The target was a nucleotidyltransferase domain-containing protein from Thermosulfurimonas. Its binding site combined a helical face, where Leu60 and Val61 lay among charged residues such as Arg57, Arg58, Glu65 and Glu68, with a strand running from Asp77 to Asp80 and the nearby hydrophobic residues Leu83 and Phe88.

Target sequence: MVAPREIQNVEDLREFLRRFVLGRRVRIYLFGSRARGDSTETSDVDLALEGPPEEVRRLLVELSEICEESCLPQKVDLVDLNLVEESFRQRVRKEGILWAP

The binder was a nanobody, numbered here sequentially along its chain rather than by an antibody scheme.

Starting sequence: QVQLVESGGGLVQAGGSLRLSCAASESLSNLLQMGWFRQAPGPEREFVATIVISDGDTYYRNSVKGRFTISRDNAKNTVYLQMNNMKPEDTAVYYCAALRLDKERPGYVRRYWGQGTQVTVSS

Folding the sequences together gives this model.
Amino acid sequence: MVAPREIQNVEDLREFLRRFVLGRRVRIYLFGSRARGDSTETSDVDLALEGPPEEVRRLLVELSEICEESCLPQKVDLVDLNLVEESFRQRVRKEGILWAP
Amino acid sequence: QVQLVESGGGLVQAGGSLRLSCAASESLSNLLQMGWFRQAPGPEREFVATIVISDGDTYYRNSVKGRFTISRDNAKNTVYLQMNNMKPEDTAVYYCAALRLDKERPGYVRRYWGQGTQVTVSS
């Protein structure tokens, strides 16, 4: 597992996430301005997790800790797709970018 | 929305003990986790200890295992960090943190921080 301080930019985060979900039934989508293509370098990183509710909840806690200890300058927003409105979920699936697996 | 108030910091001699408290403004059962971070002189805030509210599991930074213990009192909405056998390298501002589902944005996870309490370990 990559040490959190080795995560220094958005590409490092994407690579970490692909390994982070290995062997789990969780998908991670990038959404928001970075997925739409209208972001800047300093824009937040918006991530949505989809999968079995208990697994998603556990991974959200783990990922929140990892992002907090990372060297990533951007803010990371984390969303549990099991708890959003259906219209939001559909938008993420249609307009988001699958980052993991 | 969640207010966290730390107490118990201060000056202690090496080998001594301190107990930090963090009182939350709402029931702990509303939170996903609570825990402690610290920031020593230098650039990096580092994880210290956390407790997962749903099952009570605890996790510690390796350098504090066996010396520090995180616990909770649900009736007082409070989490404690018992720090034993303290060392000069434990000197830092200690921050309480809580992770919670955001009430305003369904599905979003949000972290809240206390104001910090200074812990100084003299040799």
């Amino acid at each position: 597992m990559v040490a959190p301080r080795e995560i220094q930019n958005v590409e490092d985060l994407r690579e970490f996430l692909r390994r982070f979900v290995l062997g789990r039934r969780v998908r991670i989508y990038l959404f928001g301005s970075r997925a739409r293509g209208d972001s800047t370098e300093t824009s937040d990183v918006d991530l949505a997790l989809e999968g079995p509710p208990e697994e998603v909840r556990r991974l959200l806690v783990e990922l929140s800790e990892i992002c907090e200890e990372s060297c990533l300058p951007q803010k990371v927003d984390l969303v549990d797709l099991n708890l959003v409105e259906e219209s939001f979920r559909q938008r993420v699936r249609k307009e988001g970018i699958l980052w993991a697996p | 929305q969640v207010q966290l108030v730390e107490s118990g910091g201060g000056l202690v001699q090496a080998g001594g003990s301190l107990r930090l408290s963090c009182a939350a403004s709402e029931s702990l059962s509303n939170l996903l986790q609570m825990g402690w971070f610290r920031q020593a002189p230098g650039p990096e805030r580092e994880f210290v200890a956390t407790i997962v509210i749903s099952d009570g599991d605890t996790y510690y930074r390796n350098s504090v295992k066996g010396r520090f213990t995180i616990s909770r009192d649900n009736a007082k909405n409070t989490v404690y960090l018992q720090m034993n056998n303290m060392k000069p390298e434990d000197t830092a501002v200690y921050y309480c943190a809580a992770l919670r589902l955001d009430k305003e944005r369904p599905g979003y996870v949000r972290r809240y921080w206390g104001q910090g309490t200074q812990v100084t370990v003299s040799s």

All structures and binding effects described here were computed, and only experiments could confirm them. In the starting model, the nanobody's CDR3 loop ran along the target strand, while CDR1 and several framework residues met the helical face. Each trial made replacements in the incumbent, the best design up to that point, and was judged against it.

Trial 1 made the replacement D57S in CDR2, and predicted binding was essentially unchanged. Neither aspartate nor serine kept up a contact with the target, so removing the charge had little to act on. The starting design remained the incumbent.

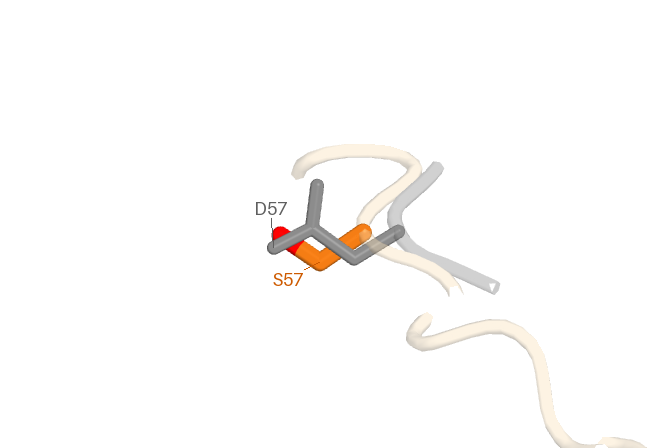
D57S is shown with the old side chain in gray and the new in orange; target residues, blue in these close-ups, are too distant to appear here. The close-ups each come from a single predicted structure, whose polar contacts are dashed; the discussion ignores those that don't recur across predictions.

With L99E in CDR3, trial 2 saw predicted affinity decrease sharply. Leu99 had rested against the target's Val61 and Ser64, whereas the glutamate variant could not be placed reliably on the target. Burying a charge beside a valine is costly, which probably explains the loss. The replacement was dropped.

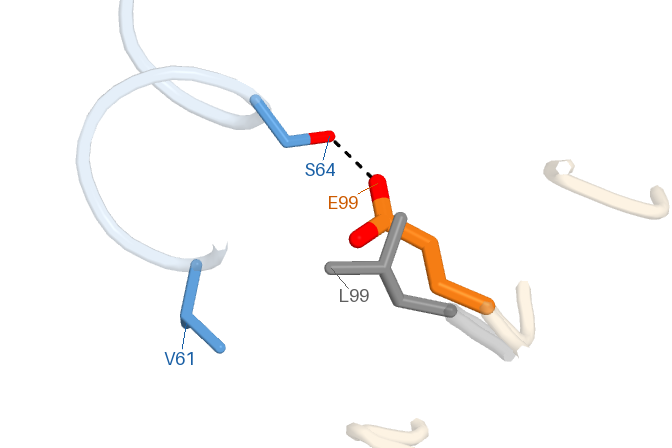
L99E is shown with target residues Val61 and Ser64.

Trial 3 combined V52Y and D57A in CDR2, and predicted binding improved. Val52 had made no lasting contact, but the longer tyrosine reached the target's Arg58 and Val61, and Ala57 grazed Arg58. An aromatic ring suits both a valine and the hydrocarbon stem of an arginine, so tyrosine was the likelier contributor, although the pair was not separated. The gain came despite the loss of binder Gln33's hydrogen bond to Glu65 and binder Val109's contact with Leu60. Both replacements entered the incumbent.

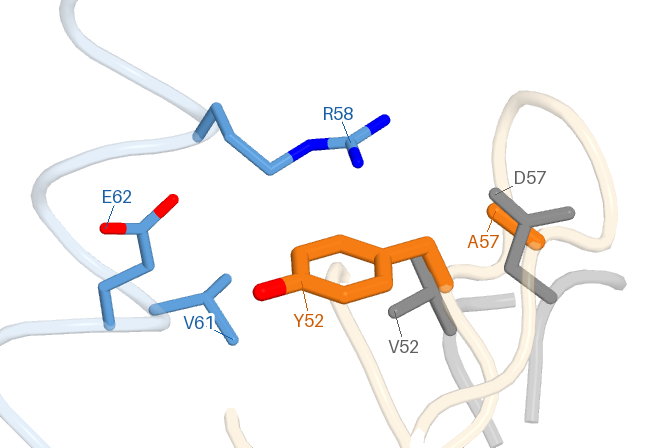
V52Y and D57A are shown with target residues Arg58, Val61 and Glu62.

Trial 4 paired Q33F in CDR1 with D102S in CDR3, and predicted binding was greatly reduced. Gln33 had touched the target's Val61, and phenylalanine touched Glu65 as well. Glu65 gained a salt bridge with binder Arg111 but lost its hydrogen bond to binder Thr50. The ring may have crowded this acidic spot, though D102S could also have mattered, even without touching the target. Neither was kept.

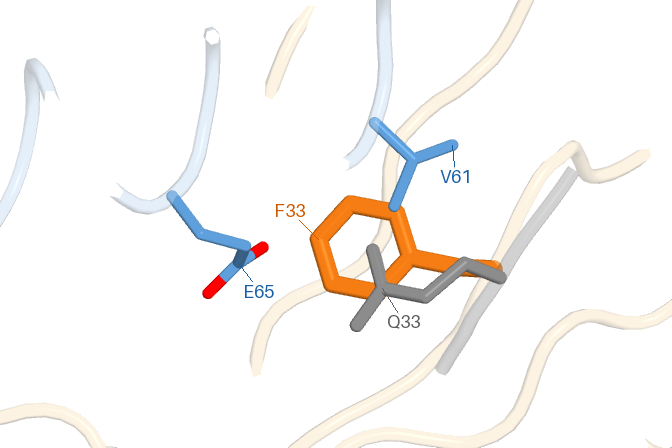
Q33F is shown with target residues Val61 and Glu65.

In trial 5, G107Y in CDR3 brought a large decrease in predicted affinity. Gly107 had formed a backbone-to-backbone hydrogen bond with the target's Asp80. Tyrosine touched Val84 instead, while binder Tyr108 lost the target's Phe88 and binder Thr50 lost its bond to Glu65. The added bulk seemed to disturb the loop's fit along the strand, and glycine stayed.

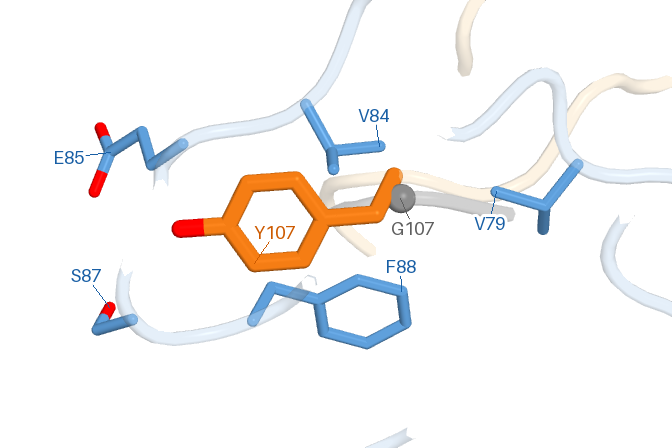
G107Y is shown with the old binder laid onto the new pose, near target residues Val79, Val84 and Phe88.

Trial 6 tested L99A in CDR3, which reduced predicted binding. Alanine no longer reached the target's Val61 and Ser64. Elsewhere, binder Leu32 gained Val61, Gln33 regained its bond to Glu65, and Val109 traded side-chain contact with Leu78 for Leu60. These adjustments apparently could not make up for the missing hydrophobic bulk, so Leu99 was retained.

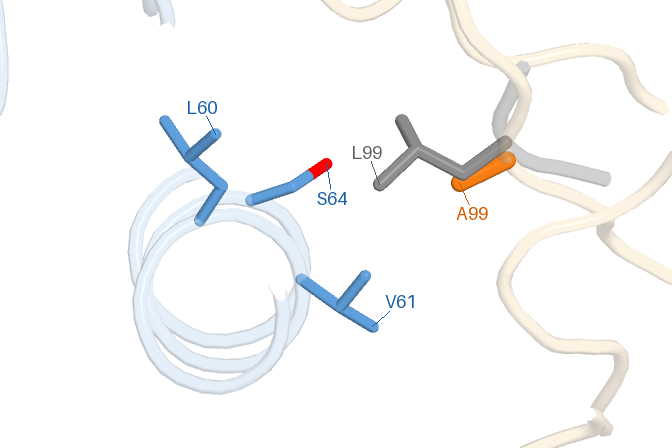
L99A is shown with target residues Leu60, Val61 and Ser64.

G107L and V109I, both in CDR3, made up trial 7, and predicted affinity decreased steeply. Gly107 and Val109 had bonded through their backbones to the target's Asp80 and Leu78, with the valine side chain also lying against Leu78. The variant had no dependable modelled position. Larger side chains may have obstructed this close backbone pairing, but the trial could not apportion the effect. Both were discarded.

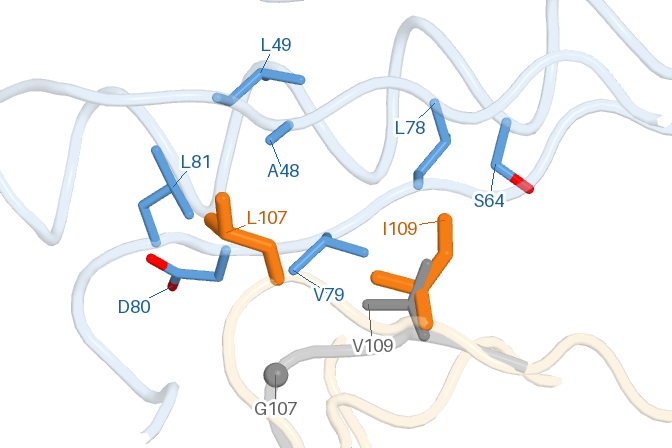
The G107L and V109I variant is laid onto the earlier design's pose, near target residues Leu78, Val79 and Asp80.

Trial 8 joined S54Y in CDR2 to V109F in CDR3, and predicted binding was much reduced. Ser54 had lacked a persistent contact, while Val109 had sat against the target's Leu78. Again the complex could not be modelled with confidence. Phenylalanine may have been too large for the valine's place, although an effect of Tyr54 could not be excluded. The incumbent stood.

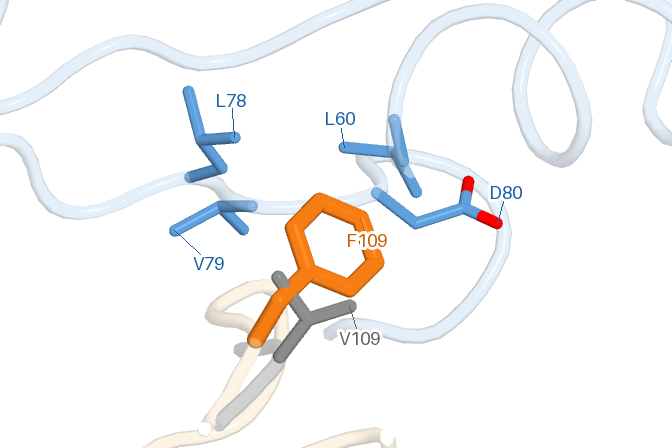
V109F is shown with the variant laid onto the earlier design's pose, near target residues Leu60, Leu78, Val79 and Asp80.

Trial 9 introduced L101Y in CDR3, and predicted affinity increased. Leu101 had touched only the target's Leu83. Tyrosine kept that contact, spread across Arg57, Leu60 and Asp80, and formed a hydrogen bond with Asp80. Its broad ring appeared to fill the space between helix and strand better than leucine had. This design became the incumbent.

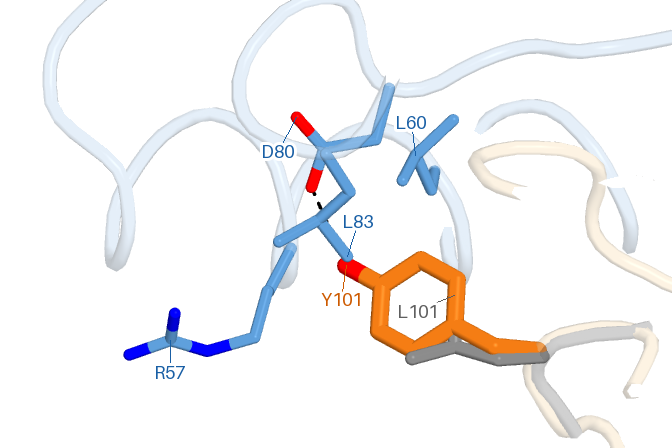
L101Y is shown with target residues Arg57, Leu60, Asp80 and Leu83.

After Q33S in CDR1, in trial 10, predicted binding was improved. Serine touched the target's Val61 just as glutamine had, and binder Val109 recovered its contact with Leu60. The contacts explained little, but a smaller side chain may have let the surfaces settle together, which would also fit the result with phenylalanine. Ser33 was carried forward.

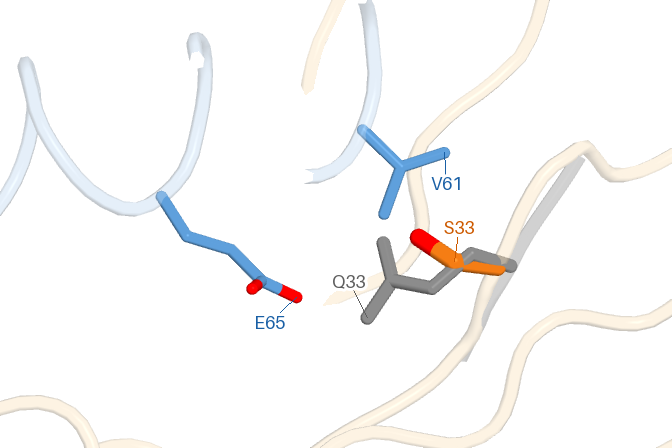
Q33S is shown with target residues Val61 and Glu65.

Trial 11 made G107L alone in CDR3, and predicted affinity decreased greatly. Leucine touched the target's Leu83, but the backbone bond to Asp80 disappeared and binder Tyr108 again lost Phe88. As with tyrosine, a new hydrophobic contact seemed a poor exchange for the close fit that glycine allowed. The replacement was rejected.

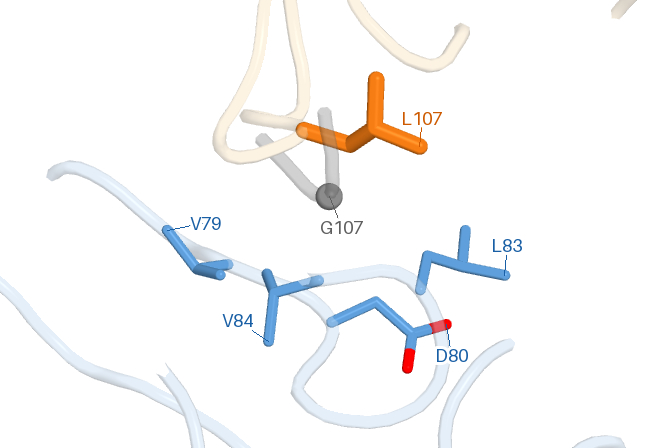
G107L is shown with target residues Val79, Asp80, Leu83 and Val84.

Trial 12 changed neighbouring CDR3 residues with G107S and Y108E, and predicted binding was reduced. Serine preserved the backbone bond to the target's Asp80 and touched Leu83. Tyr108 had covered Asp77, Val79 and Phe88, whereas glutamate kept only Val79 and brought its negative charge close to Asp77. Repulsion and lost aromatic contact were plausible causes, though serine's own effect remained unknown. Neither was adopted.

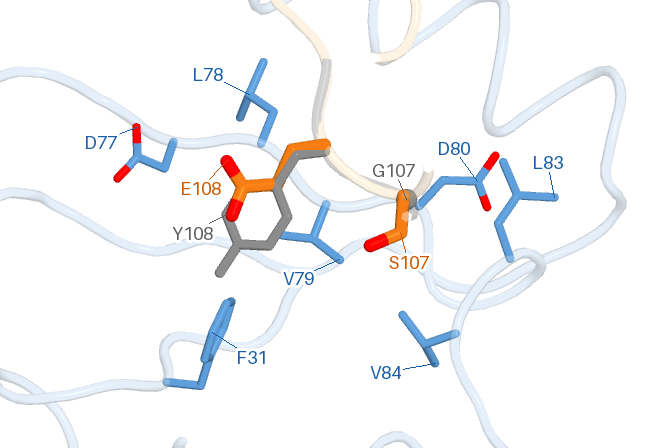
G107S and Y108E are shown with target residues including Asp77, Val79, Asp80 and Leu83.

Y52T in CDR2 followed in trial 13, and predicted affinity decreased. In the incumbent, Tyr52 lay across the target's Glu54, Arg57, Arg58 and Val61 and formed a hydrogen bond with Glu54. Threonine merely brushed Val61, suggesting that it was too short to cover this surface. Binder Arg111 gained salt bridges with Glu65 and Glu68, but Val109 lost side-chain contact with Leu78. Tyrosine stayed.

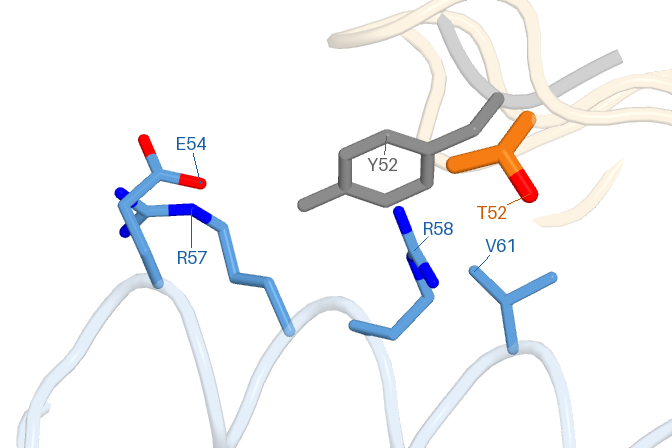
Y52T is shown with target residues Glu54, Arg57, Arg58 and Val61.

Trial 14 coupled Y52W in CDR2 with G107D in CDR3, and predicted binding was strongly reduced. Tryptophan touched the target's Arg58, Val61 and Glu62 but gave up Glu54 and Arg57. Asp107 kept the backbone bond to Asp80, yet placed a charge against the hydrophobic Val79, Leu83 and Val84. Binder Tyr108 lost Phe88, and Val109 lost side-chain contact with Leu78. The pattern resembled earlier disturbances at position 107, but either replacement could have contributed, and both were dropped.

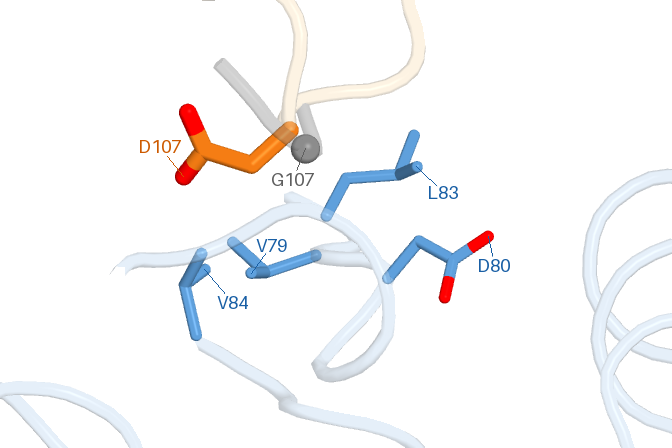
G107D is shown with target residues Val79, Asp80, Leu83 and Val84.

Trial 15 combined L32I in CDR1 with Y52I in CDR2, leaving predicted binding about the same. Leu32 had leaned on the target's Arg57, while Ile32 only skimmed Arg57 and Val61. Ile52 held Arg58 and Val61 but lost Glu54 and Arg57. Meanwhile, binder Ser54 formed a hydrogen bond with Arg57 and binder Tyr59 met Glu62, perhaps compensating. Tyrosine was thus not indispensable in this combination, but the incumbent remained.

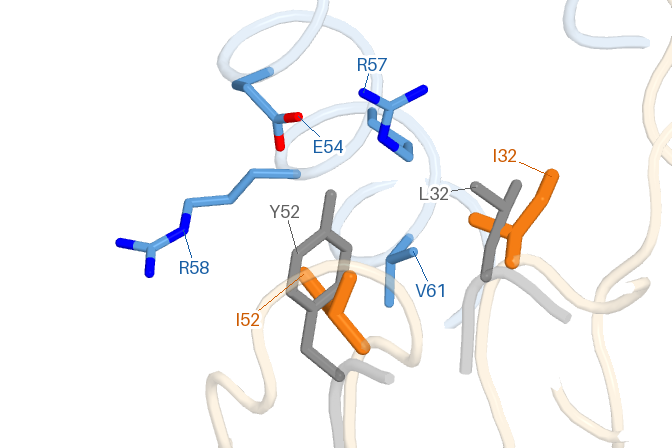
Y52I and L32I are shown with target residues Glu54, Arg57, Arg58 and Val61.

In trial 16, Y101F in CDR3 left predicted binding effectively unchanged. Phenylalanine lost the hydrogen bond to the target's Asp80 but lay against Arg57, Leu60, Asp80 and Leu83. This suggested that the ring, more than the hydroxyl, had supplied the advantage over leucine. Tyr101 was retained.

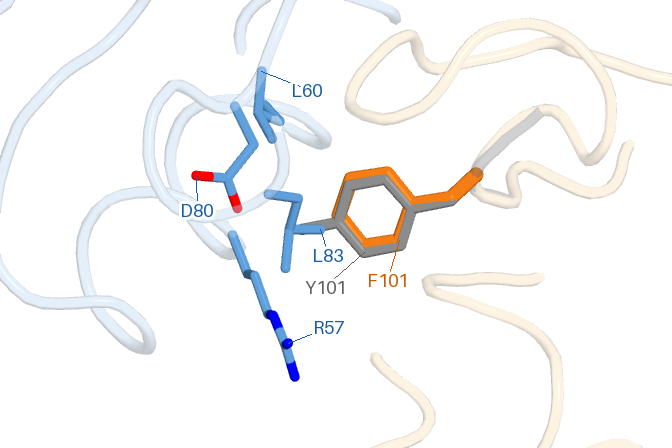
Y101F is shown with target residues Arg57, Leu60, Asp80 and Leu83.

The best design overall was the incumbent from trial 10, carrying Q33S, V52Y, D57A and L101Y. Its predicted binding was greatly improved over the start, and its interface was modelled with confidence.

Final sequence: QVQLVESGGGLVQAGGSLRLSCAASESLSNLLSMGWFRQAPGPEREFVATIYISDGATYYRNSVKGRFTISRDNAKNTVYLQMNNMKPEDTAVYYCAALRYDKERPGYVRRYWGQGTQVTVSS

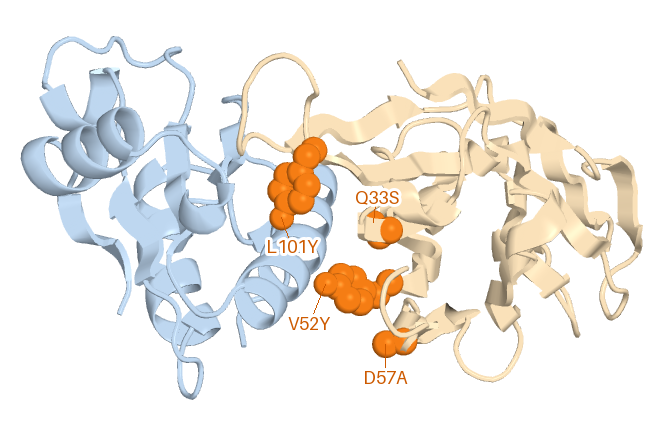
The final complex is shown with the target in pale blue, the binder in pale orange and the side chains that differ from the start as orange spheres.

Against this target, the predictions favored a CDR3 held close to the strand, with Gly107 and Val109 bonding through their backbones to the target's Asp80 and Leu78, and Tyr108 covering Val79 and Phe88. They favored leucine at binder position 99 against Val61, an aromatic ring at 101 between Leu60 and Leu83, and a small serine at 33. Position 52 did well with tyrosine reaching Arg58 and Val61, and isoleucine served comparably alongside L32I. Around this core, the model retained framework contacts, including salt bridges from binder Glu44 and Arg61 to the target's Arg5 and Glu69.

The predictions disfavored bulk at position 107, a charged or shortened side chain at 99, and threonine at 52. Larger residues at 33 or 109 and acidic residues at 107 or 108 also looked best avoided, though that evidence came only from paired replacements.